Side-chain fit at the helical surface of a hemerythrin-like protein

A surface that mixes aromatic and aliphatic side chains with charged ones poses a double problem: a binder must cover the nonpolar patches while leaving nearby polar groups with partners or access to water. The largely helical site examined here, on a hemerythrin-like domain-containing protein from Pseudomonadota, was such a surface. Every effect reported rests on a computer model's assessment of a predicted interface, so neither structures nor outcomes were measured.

Target sequence: MTETQGLQWTDAFLLGYEPMDDTHREFVEIVDKLLTCPDAEMAGLLQAFITHAEAHFGLENTWMEETGFPPRDCHISEHKAVMESAVQVEDLVRSGDFATGREFAAELANWFPGHADYLDSALAQWMAKRKLGGVPVVLRRNLQFER

Starting 94-residue minibinder: DDEFSEEDWKELGRLVEKFKKEVRRIIRRYKEEDDEDEEDYYEGMREMYKEIERAEEELAEELERKFGPKGPKALRRFLILLRLKILAYIRALL

The predicted pose of the binder on its target:
Amino acid sequence: MTETQGLQWTDAFLLGYEPMDDTHREFVEIVDKLLTCPDAEMAGLLQAFITHAEAHFGLENTWMEETGFPPRDCHISEHKAVMESAVQVEDLVRSGDFATGREFAAELANWFPGHADYLDSALAQWMAKRKLGGVPVVLRRNLQFER
Amino acid sequence: DDEFSEEDWKELGRLVEKFKKEVRRIIRRYKEEDDEDEEDYYEGMREMYKEIERAEEELAEELERKFGPKGPKALRRFLILLRLKILAYIRALL
């Protein structure tokens, strides 16, 4: 039985842009299942992760490209890196390498909170400004993000 | 399956640590800049990530050169997750 220490949903993940918040909740749930599942279930859960991530990242990538979000290339590049790793890990898990699957899930859990807090938060504020006519936001580079 | 020796893992660790040192330098410089408006903020973020990408490419090239012939399967497994580990590390610094 695998100890679950990685990723749990809390309201601290809410960014205030509902389409993004909904997909983020699903992301967290799938990663938690990957961390805790029996070996026999891992390949199926990885396929579910890949399906979810394709839709999730695709939606965000579309928003970034359609609005000209300035740091979109690096944001999209992070999404691409996750997808490339996921596909390769799925192949390894289907051949019996469950340890690599567990490590992938752990690294997703390490990666996602900061990705959401920093990159997706900036995108959410950008989208709100362009779609909702919000007040311009000045983002400071020295905001206190915990590690 | 091939495996890296203890000495191989030590050298791999040294190269990754050298890379982490460069990433810390890049991020420190980014965090010390004053932004005058929203556009400067987003462009600064873009430039920081481009510098980090270049450092990642240099690391990947050196890893392939030093370890590709010696342990191609072990290197492949390490590389599959390397980018995600780097991204997680960057997030921890920001």

The binder's second helix lay against the target's Pro71, Cys74 and Tyr118, and its third ran from Leu92 past Phe104 to Trp111. Each mutant was made from, and compared with, the best design so far, called the incumbent. All swaps were in the binder.

The first mutant, Y49I with L84Y, was predicted to bind far more weakly. Binder Tyr49 had rested against the target's Cys74 and Leu119, and Leu84 among Phe104, Glu107, Leu108 and Trp111. The mutant could not be placed reliably on the target. Tyrosine may have crowded the Leu84 pocket, but either swap could have been responsible.

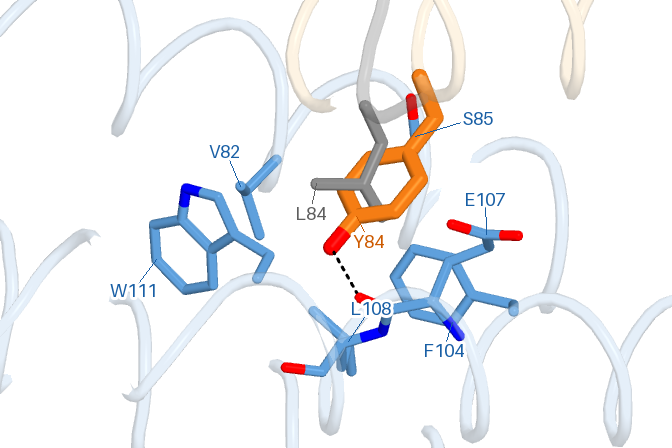
L84Y among the target's Phe104, Leu108 and Trp111, with the old side chain gray, the new one orange and target residues blue. Here and below, any dashes link polar atoms that lie close in one sampled model; some don't hold up in repeat predictions, and the text doesn't count them.

Y30E with E33Q left predicted affinity about the same. Binder Tyr30's hydrogen bond to target Tyr118 disappeared, and Gln33 only grazed target Arg147. The binder settled differently, its Arg46 pairing with target Asp73 and its Tyr49 with Glu78, which may have compensated.

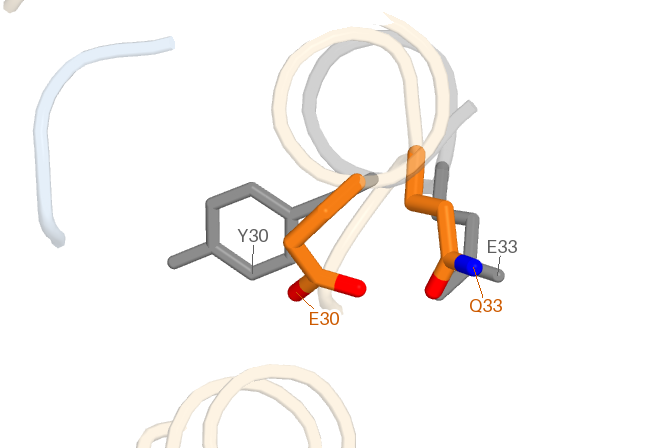
Y30E and E33Q, with the old binder laid onto the new pose and no target residue close enough to draw.

L84E with A92L was computed to be strongly unfavorable. No dependable binding arrangement emerged. Binder Ala92 had only brushed the target, so the likelier cause was replacing the well-enclosed Leu84 with a carboxylate, costly to strip of water and close to target Glu107.

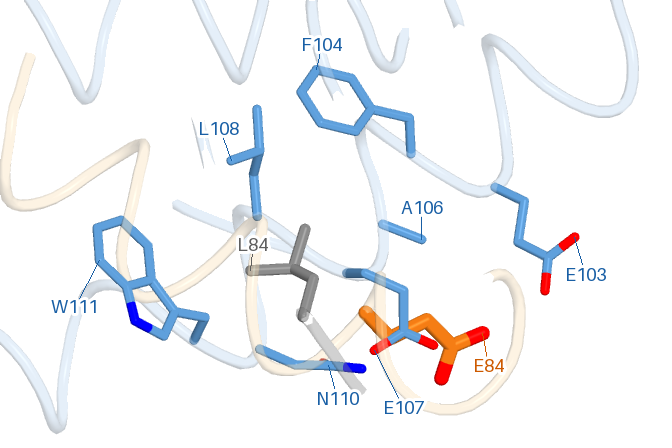
L84E, laid onto the earlier design's pose, near the target's Phe104, Glu107, Leu108 and Trp111.

Y30R with E33Q performed much like the incumbent in silico. The binder again moved, and neither new residue held a lasting contact. With both acid and base tolerated at position 30, the tyrosine's bond to target Tyr118 appeared dispensable.

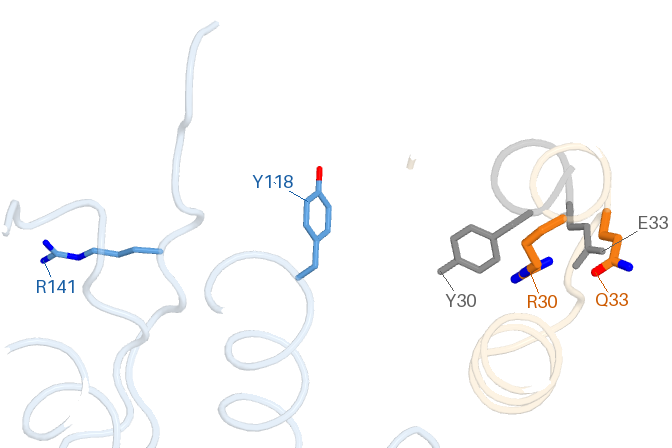
Y30R and E33Q with the target's Tyr118 and Arg141.

D35L with M45F was expected to reduce affinity. Binder position 35 had hardly engaged the target, whereas Met45 had lain against Pro71 and Tyr118. Phe45 met Cys74 and Leu119 instead, and binder Arg83 lost its hydrogen bond to target Ser77. A rigid ring perhaps followed this surface less well than flexible methionine.

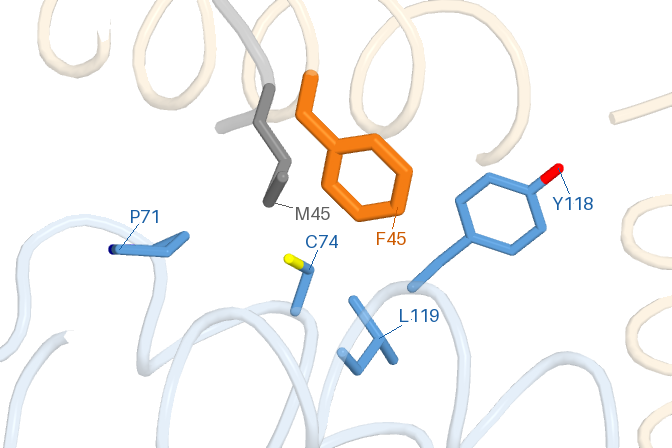
M45F with the target's Pro71, Cys74, Tyr118 and Leu119.

The mutant combining D40E and L84F underperformed by a wide margin in silico. Neither acid at position 40 held the target. Phe84 kept leucine's neighbors and added the target's Val82 and Ser85, but hydrogen bonds from binder Ile80's backbone to Ser85 and from Arg83 to Ser77 were lost. The ring plausibly wedged the helix out of place despite touching more surface.

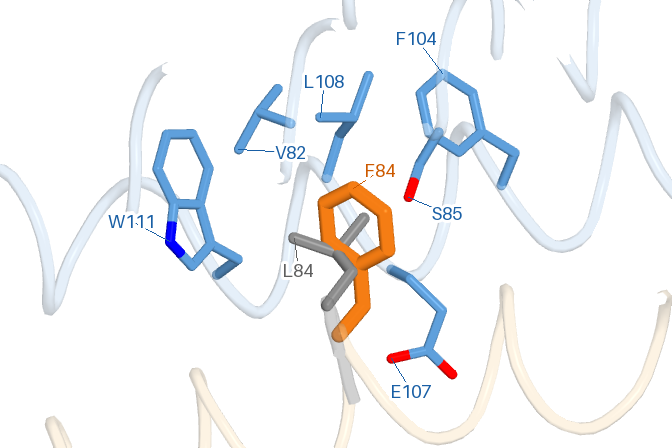
L84F among the target's Val82, Ser85, Phe104, Leu108 and Trp111.

R77K with R91H was predicted to bind more tightly and became the incumbent. Binder Lys77 formed a salt bridge with target Asp97, which arginine had scarcely reached. His91 exchanged arginine's salt bridge to target Glu78 for a hydrogen bond, bonded to the backbone of Trp111 and His115, and nestled against both and Gly114. Binder Tyr49 also bonded to Glu78. A compact polar ring seemed suited to this recess, although either swap could have supplied the gain.

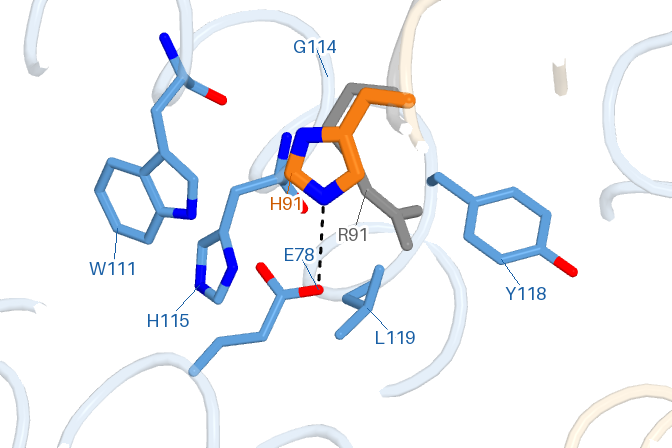
R91H with the target's Glu78, Trp111, Gly114 and His115.

L94Y was computed to be roughly neutral and was not kept. The binder's terminal residue traded nonpolar contact with target Tyr118 for a backbone hydrogen bond to it. Binder Glu38's salt bridge to target Lys129 and Arg83's bond to Ser77 also lapsed, suggesting that neither was essential.

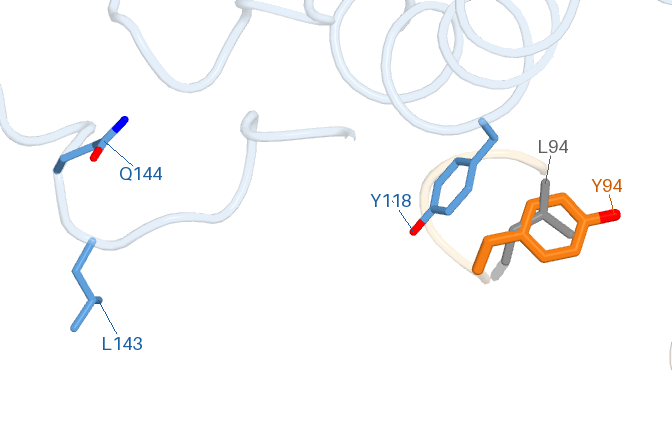
L94Y beside the target's Tyr118, Leu143 and Gln144.

Y49M with K66E was expected to enhance affinity, and both swaps were carried forward. Binder Met49 gave up tyrosine's hydrogen bond to target Glu78 but lay against Leu119 as well as Cys74. Binder Tyr42 and Met45 gained contact with target Ala122, and Tyr42 bonded to Trp126's backbone while leaving Pro71. The slimmer side chain probably let the helix seat better. Position 66 stayed clear of the target, though an indirect charge effect remained possible.

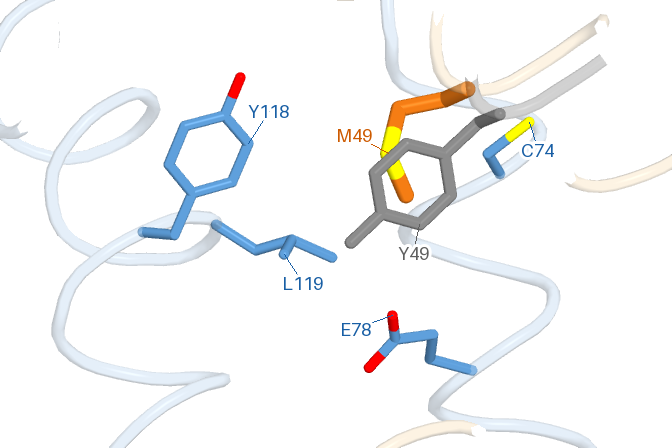
Y49M with the target's Cys74, Glu78, Tyr118 and Leu119.

L81G with L87I underperformed the incumbent in silico. Binder Leu81 had covered the target's Glu103 and Phe104, whereas glycine merely skimmed Glu107. Ile87 retained leucine's partners, Glu78 and Trp111, but binder Ile80's backbone bond to Ser85 was lost. Removing a nonpolar side chain and loosening the helix with glycine seemed the likelier explanation.

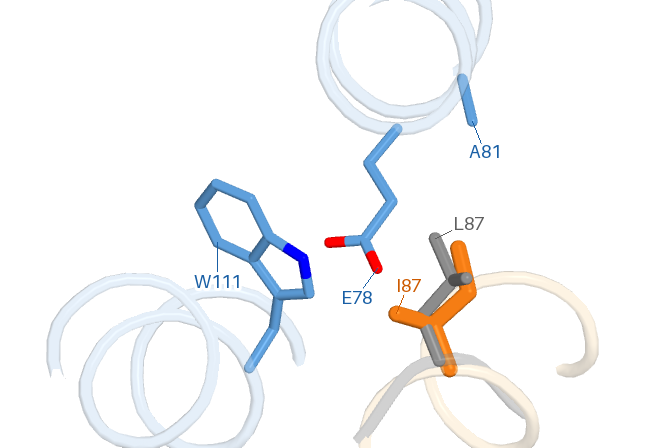
L87I with the target's Glu78, Ala81 and Trp111.

E53Y with L81R was computed to be unfavorable. Binder Tyr53 added target Ser77 to the existing Cys74 contact. Arg81 stayed against Glu103 without forming a salt bridge and abandoned Phe104, while binder His91 lost its bonds to the target's backbone. Uncovering Phe104 may again have been costly, though the swaps were not separated.

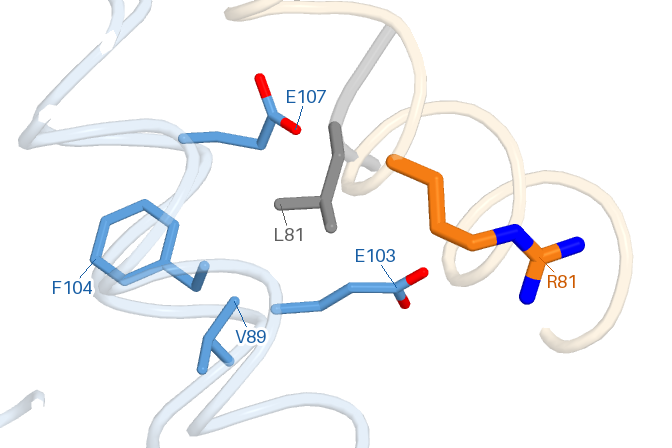
L81R near the target's Val89, Glu103, Phe104 and Glu107.

Y41P with L81I made little difference to predicted affinity, and the incumbent stayed. Binder Tyr41 had been marginal to the interface, and proline made no lasting contact. Ile81 preserved the contacts with target Glu103 and Phe104 and added Thr100, consistent with a preference for an aliphatic side chain here.

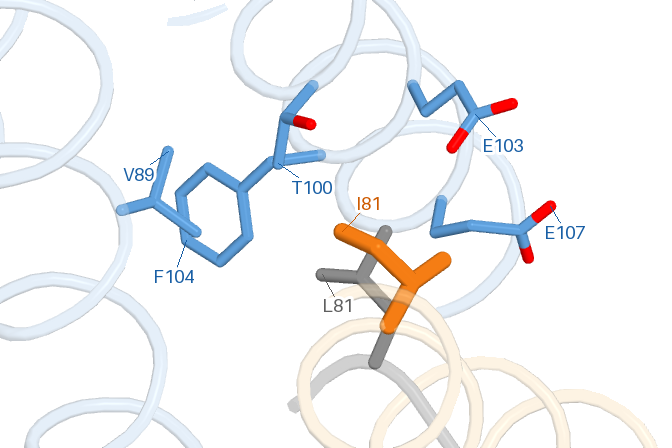
L81I with the target's Thr100, Glu103 and Phe104.

H91F alone was predicted to weaken binding. Phenylalanine touched more of the target, including Tyr118 and Leu119, but could not reproduce histidine's hydrogen bonds to Glu78 and the backbone. Binder Tyr42's bond to Trp126 also disappeared. The extra nonpolar contact apparently failed to repay the lost polar pairing.

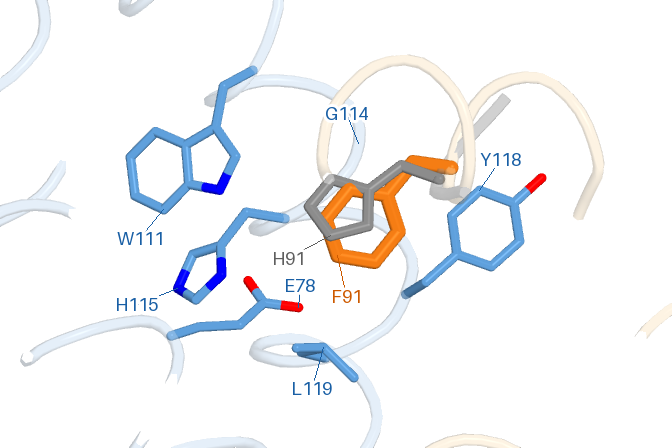
H91F among the target's Glu78, Trp111, His115, Tyr118 and Leu119.

E56R outperformed the incumbent in silico and replaced it. Binder Glu56 had lacked a regular partner, whereas arginine hydrogen-bonded to target Ser77. Its positive charge probably also suited the neighborhood of Glu78. Binder Lys77, Leu81 and Arg83 gained contacts with the target's Leu92, Thr100 and Ser85, respectively. His91's bond to Trp111's backbone was lost, so that bond seemed expendable.

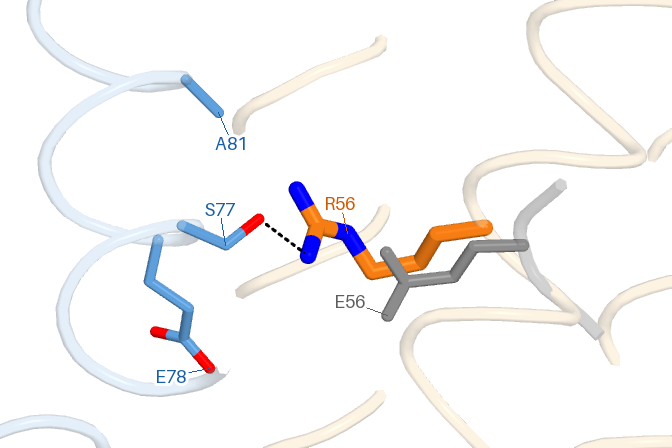
E56R beside the target's Ser77, Glu78 and Ala81.

Y41L had essentially no effect on computed affinity and was not retained. Neither side chain engaged the target consistently, in keeping with the earlier tolerance of proline there.

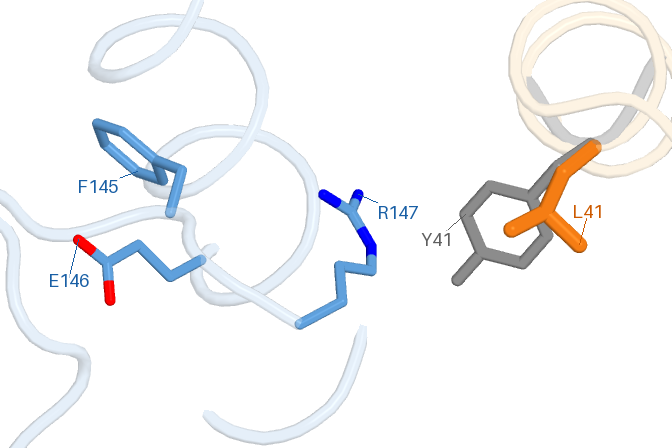
Y41L with the target's Phe145, Glu146 and Arg147.

E43Y was predicted to bind about as tightly as the incumbent, which stood. Tyrosine leaned on target Pro70, which glutamate had only grazed, while binder Met49 lost contact with Leu119. Added contact at the rim brought no apparent net benefit.

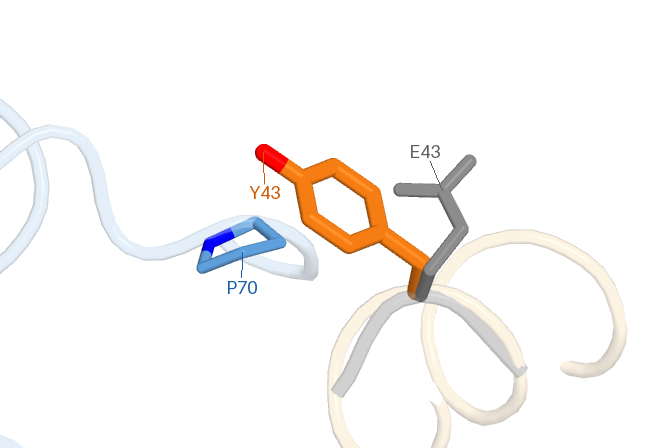
E43Y beside the target's Pro70.

D35E with M49I was expected to reduce affinity sharply. Position 35 remained disengaged. Binder Met49 had spanned the target's Cys74, Tyr118 and Leu119, but isoleucine reached only Cys74. Binder Tyr42 also withdrew from Phe69 and Ala122, and Glu38 lay less closely against Lys129. A shorter side chain branched near the backbone probably seated the helix poorly, which may also have affected the first mutant.

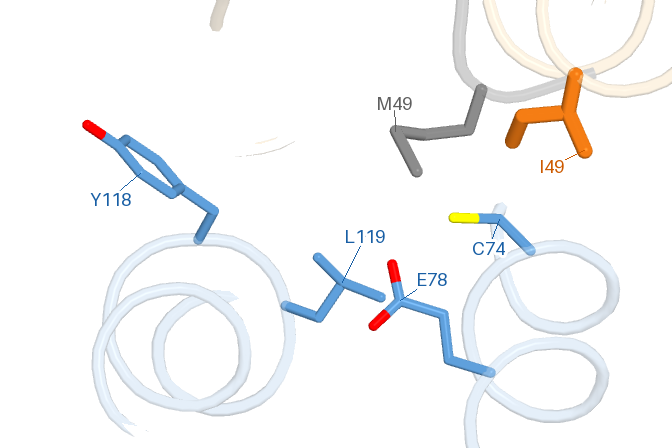
M49I with the target's Cys74, Glu78, Tyr118 and Leu119.

The best design overall therefore carried Y49M, E56R, K66E, R77K and R91H. Its interface was modelled with confidence, and it far outperformed the starting design in silico.

Final sequence: DDEFSEEDWKELGRLVEKFKKEVRRIIRRYKEEDDEDEEDYYEGMREMMKEIERAREELAEELEREFGPKGPKALRKFLILLRLKILAYIHALL

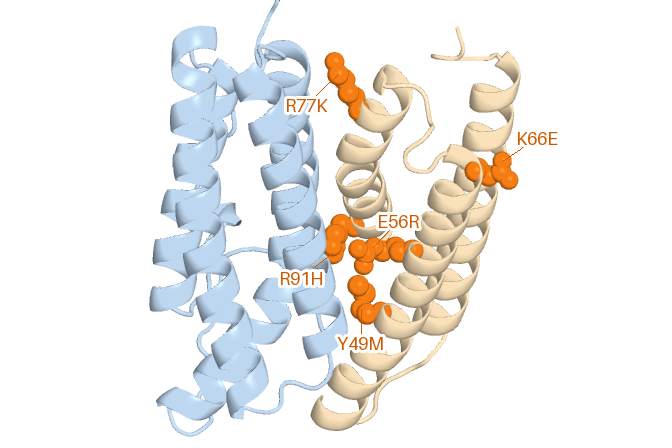
The final complex, with the target pale blue, the binder pale orange and side chains differing from the start shown as orange spheres.

For this target, the predictions favored nonpolar side chains of the right shape. On the binder's third helix, these were Leu84 against target Val82, Phe104 and Leu108, and leucine or isoleucine at 81 over Phe104. On the second, they were flexible methionines at 45 and 49 along target Tyr118, beside Tyr42, which was never varied. Polar pairing was favored from binder His91 to target Glu78, Arg56 to Ser77 and Lys77 to Asp97, whereas positions 30, 41, 43 and 94 tolerated the changes tried.

The predictions argued against an aromatic ring or an acid at 84, isoleucine at 49, glycine or arginine at 81, and phenylalanine at 45 or 91. Only the last was tested alone, so the other cautions remained inferences from paired swaps. Overall, the models favored a close fit with polar groups satisfied over simply touching more of the target.